Scientist: The target is the UPF0102 protein SAMN05421880_10498 from Pseudomonadota: MKGSDAEHLAAQFLQRQHLILIEKNYRCRFGEIDLIMRDDTVLVFVEVRMRSNNSFGGAAASITTTKQGKLIRAARHYLIQLNVVPACRFDVVLLTGTHNPEIRWIKNAFGE

The starting design is a 66-residue minibinder: NNKIGILFVKKDDSFREIFNKLIEEGKRTFGVPDEDILSLKFDLDEKIAVVTDFKGNEYPFKIIIQ

Computed backbone of the complex, before any changes:
Amino acid sequence: MKGSDAEHLAAQFLQRQHLILIEKNYRCRFGEIDLIMRDDTVLVFVEVRMRSNNSFGGAAASITTTKQGKLIRAARHYLIQLNVVPACRFDVVLLTGTHNPEIRWIKNAFGE
Amino acid sequence: NNKIGILFVKKDDSFREIFNKLIEEGKRTFGVPDEDILSLKFDLDEKIAVVTDFKGNEYPFKIIIQ
């Protein structure tokens, strides 16, 4: 599964959960955000991860402090441009393997 | 509702199509709202699928390949 296919699948999964897609692949000088979505009044920044091994909780734990910092800074850059700071959160969508396929949605994976 | 749901899949269904069918059957068979879904998984060799909600409830399905 290619990374762009994984992001597409994750977006469709979240849209069926009634999240509204705002933007894909937001890029700024501080980093990149895979998906920006809205869950009712909450703005959701989504990281899409493909599990490369069967490390159970590894998706959330495998996001390095550096990667988390880049995502947070990119999100702040997006929010400042809106002139309003809505309630927001960071989610992860984990996609696993070809043998026993799994989609897992981890709400509030990091931040606060 | 049912203890074990039934999920019909076609031999040529993509993983995406199977996940979409599982979401719909989770709602129809067990009343699981889309927004409550924590995870979806399936195994075509064992012919099982599971919807898991954020409370940790698991909703099992048998897969019938058409």

Where do they meet?

Colleague: The binder's strand 2 pairs with the target's backbone from P101 to W105. Its helix 1 and a loop reach a target helix bearing L9, F13, R16 and Q17. All structures and binding changes here are computed rather than measured in the lab.

Scientist: With that as the baseline, what does D45→E in a binder loop do?

Colleague: Predicted binding is about the same. Either acid only grazes target H99, so the extra length probably has little to engage. D45 stays.

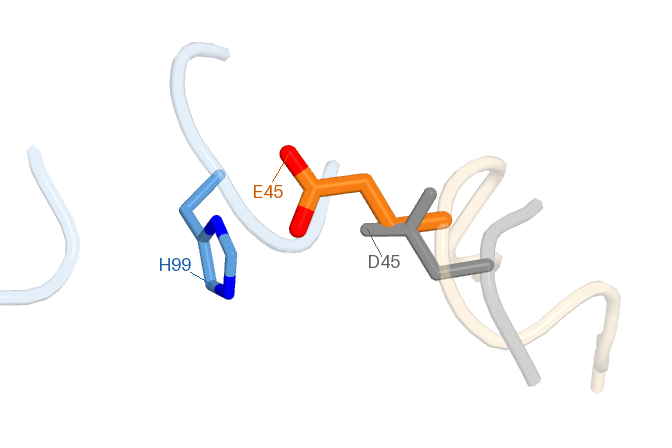
D45→E near target H99, with the old side chain gray, the new one orange and target residues blue. The close-ups each come from a single predicted structure, whose polar contacts are dashed; the text goes by what most predictions agree on, which may be fewer bonds.

Scientist: What about K41→Y, on strand 2?

Colleague: Predicted affinity decreases. Binder K41 rests against target E102, while the tyrosine design cannot be placed reliably. A positive charge may suit that acidic neighbor better.

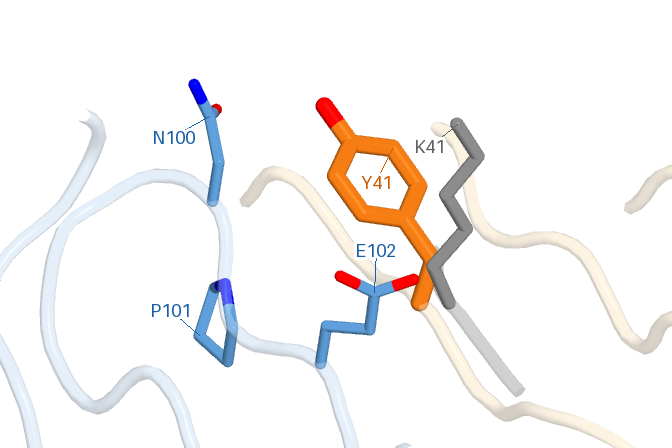
K41→Y with target N100, P101 and E102.

Scientist: And L40→I, next door?

Colleague: The modelled interface deteriorates. Binder L40 touches target F13 and shares a backbone hydrogen bond with target I103. With isoleucine the binding arrangement is uncertain, perhaps because branching nearer the backbone spoils the fit.

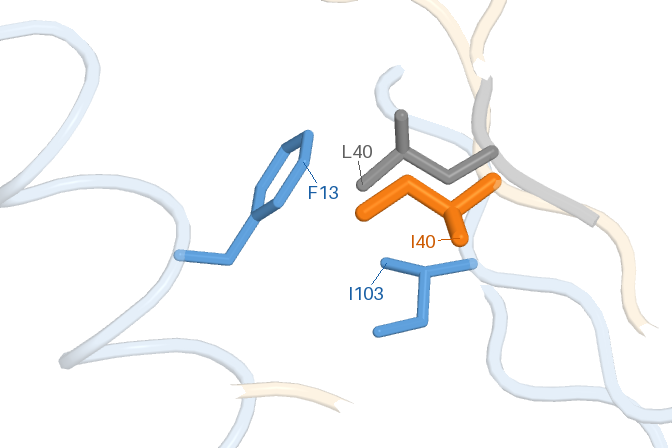
L40→I with target F13 and I103.

Scientist: How does F42→Q fare, on the same strand?

Colleague: Predicted binding is weaker. Binder F42 lies against target P101, and their backbones hydrogen-bond. Glutamine yields no dependable complex, plausibly because a polar amide replaces an aromatic ring well suited to proline.

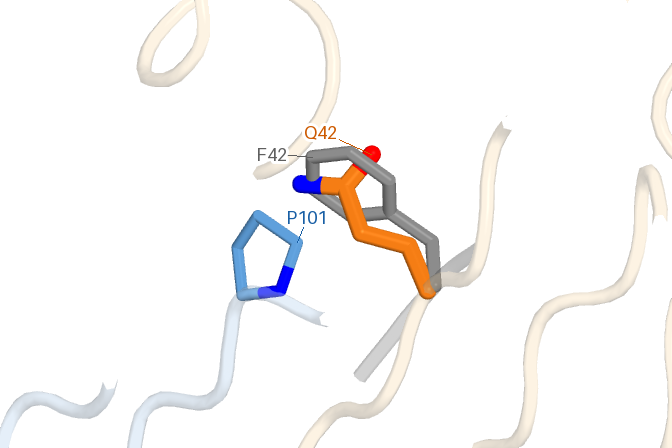
F42→Q beside target P101, overlaid on the earlier design's pose.

Scientist: What about L38→E, earlier in that strand?

Colleague: It decreases predicted affinity. Binder L38 pairs through its backbone with target W105, but the glutamate design has no reliable placement. That backbone contact alone doesn't explain the loss.

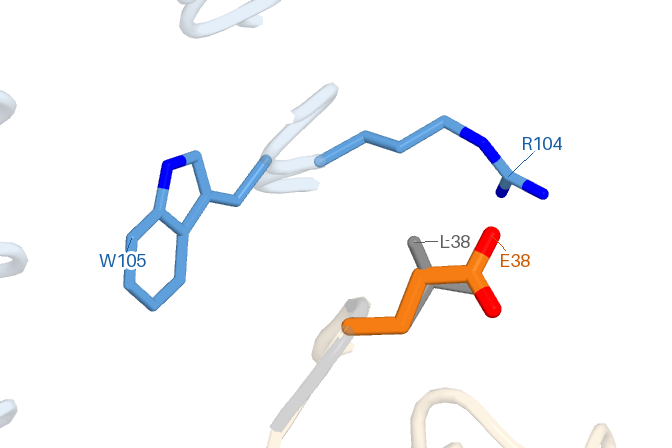
L38→E near target R104 and W105, overlaid on the earlier pose.

Scientist: And E24→D, in helix 1?

Colleague: Predicted binding is stronger, and this becomes the baseline. Aspartate keeps the salt bridge to target R16 while giving up glutamate's packing against it. Elsewhere, binder F15 gains contact with target G97. The shorter acid may let the helix settle more favorably.

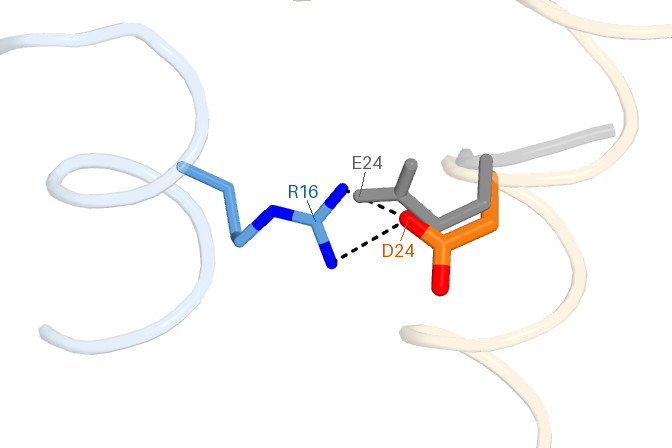
E24→D beside target R16.

Scientist: What happens with L38→E/K41→V on strand 2?

Colleague: The modelled interface deteriorates sharply. The baseline pairs with target W105 and touches target E102 through these positions, whereas this design has no trustworthy arrangement. L38→E is already unfavorable alone, but valine's share can't be separated.

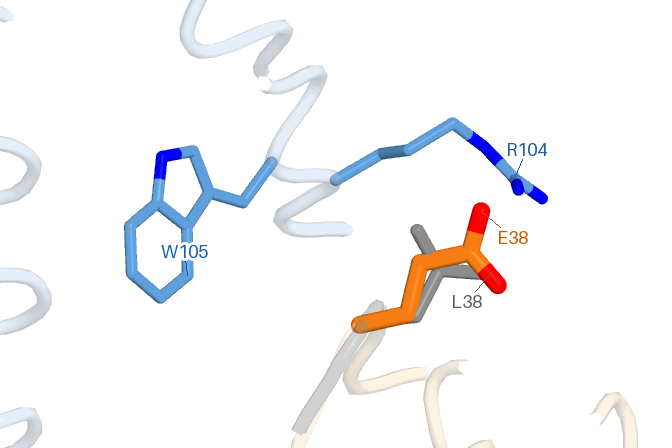
L38→E near target R104 and W105, superimposed on the earlier pose.

Scientist: And L40→F/F42→I?

Colleague: Predicted affinity decreases greatly. The original residues meet target F13, I103 and P101, and the edited binder cannot be positioned with confidence. Both replacements are hydrophobic, which suggests shape matters, though the pair doesn't show which edit is responsible.

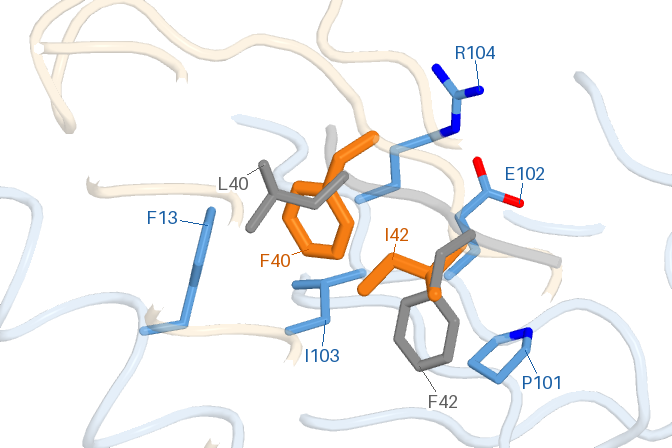
L40→F/F42→I near target F13, P101 and I103, overlaid on the earlier pose.

Scientist: What does L40→F do alone?

Colleague: Predicted binding is again far weaker, with no reliable complex, so this edit suffices for a large loss. The space beside target F13 may be too tight for another ring.

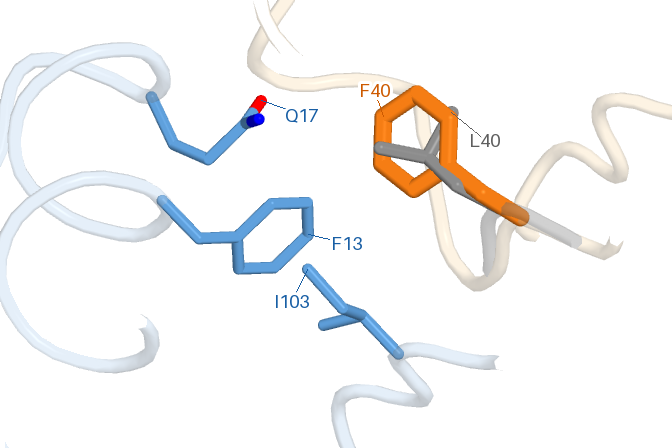
L40→F near target F13, Q17 and I103, overlaid on the earlier pose.

Scientist: How about L38→Q?

Colleague: The modelled interface improves greatly, and Q38 joins the baseline. The backbone hydrogen bond to target W105 is unchanged, so the immediate contacts don't explain the gain. Since glutamate is unfavorable here, the position may prefer a polar side chain without negative charge.

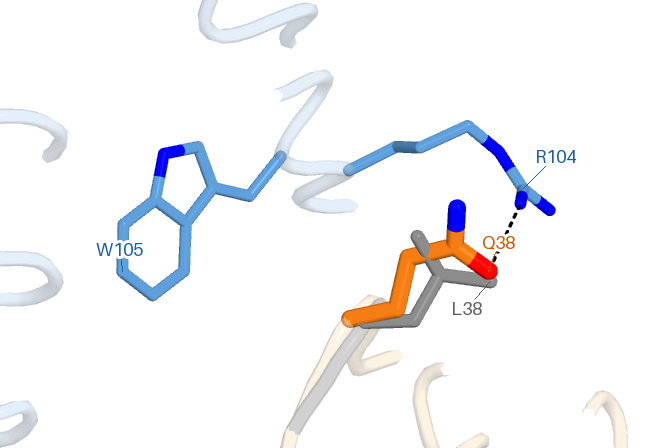
L38→Q with target R104 and W105.

Scientist: And D34→P, in the loop before strand 2?

Colleague: Predicted affinity increases, so the edit is carried forward. Proline retains the backbone hydrogen bond to target Q17, and binder E35 gains a hydrogen bond to target H18. Proline restricts the backbone and may hold this loop in a useful shape.

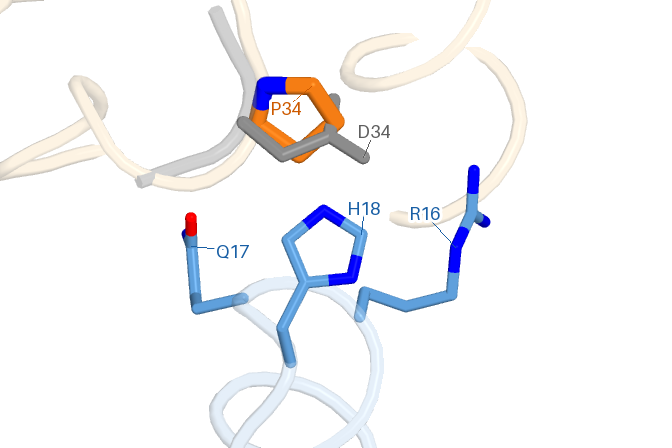
D34→P with target R16, Q17 and H18.

Scientist: What does R16→P in the binder's helix 1 do?

Colleague: Predicted binding is essentially unchanged, and the baseline keeps arginine. Proline still touches target L9 but loses the packing and hydrogen bond with target Q12, suggesting that arginine's contacts with Q12 contribute little.

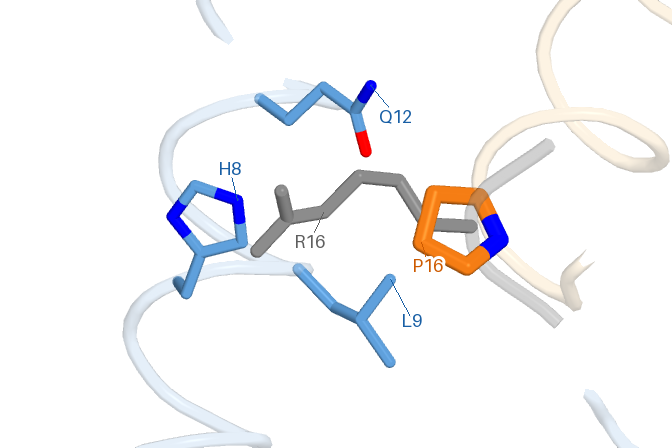
Binder R16→P with target H8, L9 and Q12.

Scientist: And F54→L, in a later loop?

Colleague: There is a large decrease in predicted affinity. Binder F54 nestles against target W105 and K107, while leucine makes no consistent contact. The broad ring probably reaches surface that the smaller side chain cannot.

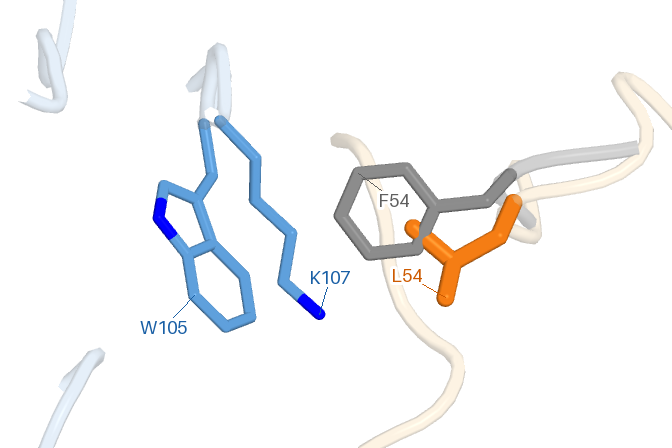
F54→L with target W105 and K107.

Scientist: What about S39→Y, on strand 2?

Colleague: Predicted binding is much weaker. Serine touches target R104, and tyrosine keeps that contact while adding packing and a hydrogen bond with target E102. Those additions don't explain the loss, although accommodating the ring might strain the strand pairing.

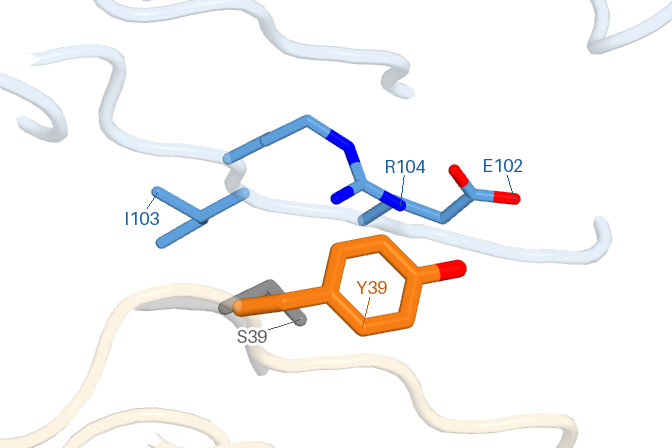
S39→Y with target E102, I103 and R104.

Scientist: How does F15→V/R16→E in the binder's helix 1 fare?

Colleague: The modelled interface improves, and both edits enter the baseline. Binder V15 keeps contact with target P101 and adds target L9, which binder F19 no longer touches. Binder E16 still lies against target L9 and Q12, but hydrogen-bonds to target H8 instead of Q12. A smaller hydrophobic residue and an acid facing histidine may seat the helix better, though neither edit can be credited alone.

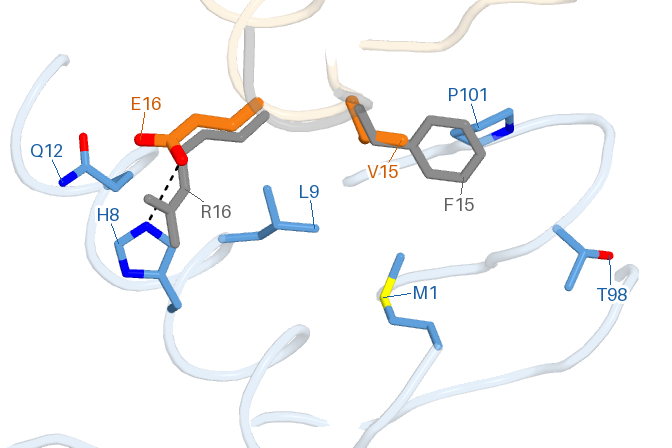
Binder F15→V/R16→E with target H8, L9, Q12 and P101.

Scientist: And I23→N, further along that helix?

Colleague: Predicted affinity holds about level, so I23 stays. Packing against target R16 gives way to a hydrogen bond with target Q17. Binder N20 now touches target R16, and binder P34 touches target Q17 and H18, but binder E35 and I37 lose their backbone hydrogen bonds to Q17. The gains and losses may cancel.

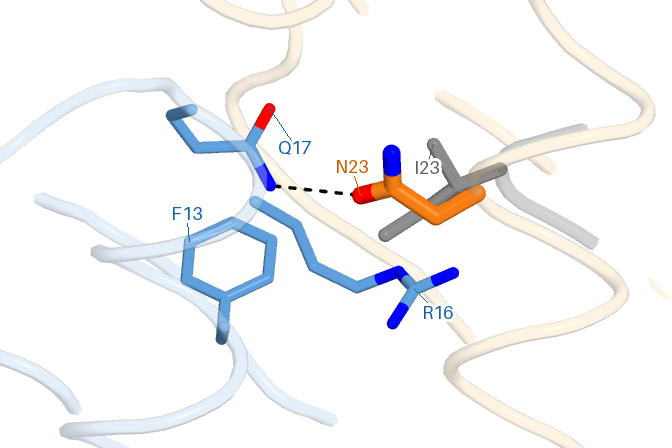
I23→N with target F13, R16 and Q17.

Scientist: What about L40→K, on strand 2?

Colleague: The modelled interface deteriorates severely. Leucine sits against target F13 and I103, while the lysine design finds no dependable placement. Burying a charge between those hydrophobic residues is probably costly.

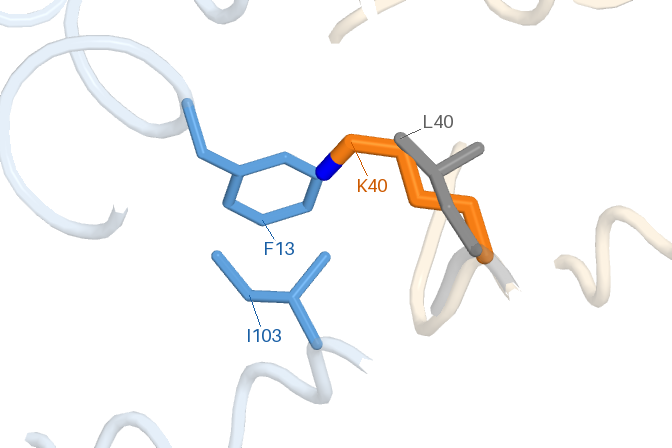
L40→K near target F13 and I103, overlaid on the earlier pose.

Scientist: Which design ranks best overall?

Colleague: The one carrying F15→V/R16→E/E24→D/D34→P/L38→Q, with a confidently modelled interface and far stronger predicted binding than the start: NNKIGILFVKKDDSVEEIFNKLIDEGKRTFGVPPEDIQSLKFDLDEKIAVVTDFKGNEYPFKIIIQ

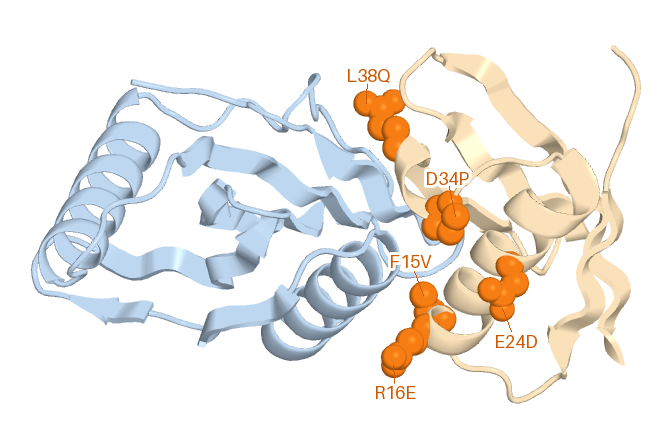
The final complex, with the target pale blue, the binder pale orange and side chains that differ from the start as orange spheres.

Scientist: What does this target want from a binder?

Colleague: The predictions favor a strand whose positions 38, 40 and 42 pair with the backbone of target W105, I103 and P101. Binder position 38 does best with neutral, polar glutamine, which in the final complex also hydrogen-bonds to target R104. Position 40 favors leucine against target F13 and I103, and positions 42 and 54 favor aromatic rings. Between the pairing residues, small S39 and positive K41 are preferred to tyrosine.

Around that strand, the predictions favor a short acid at binder position 24 facing target R16, proline at 34 by target Q17, and binder V15 and E16 together near target L9 and H8. They argue against glutamate at 38, glutamine at 42, leucine at 54, and isoleucine, phenylalanine or lysine at 40, where even a similarly hydrophobic side chain is no substitute for leucine.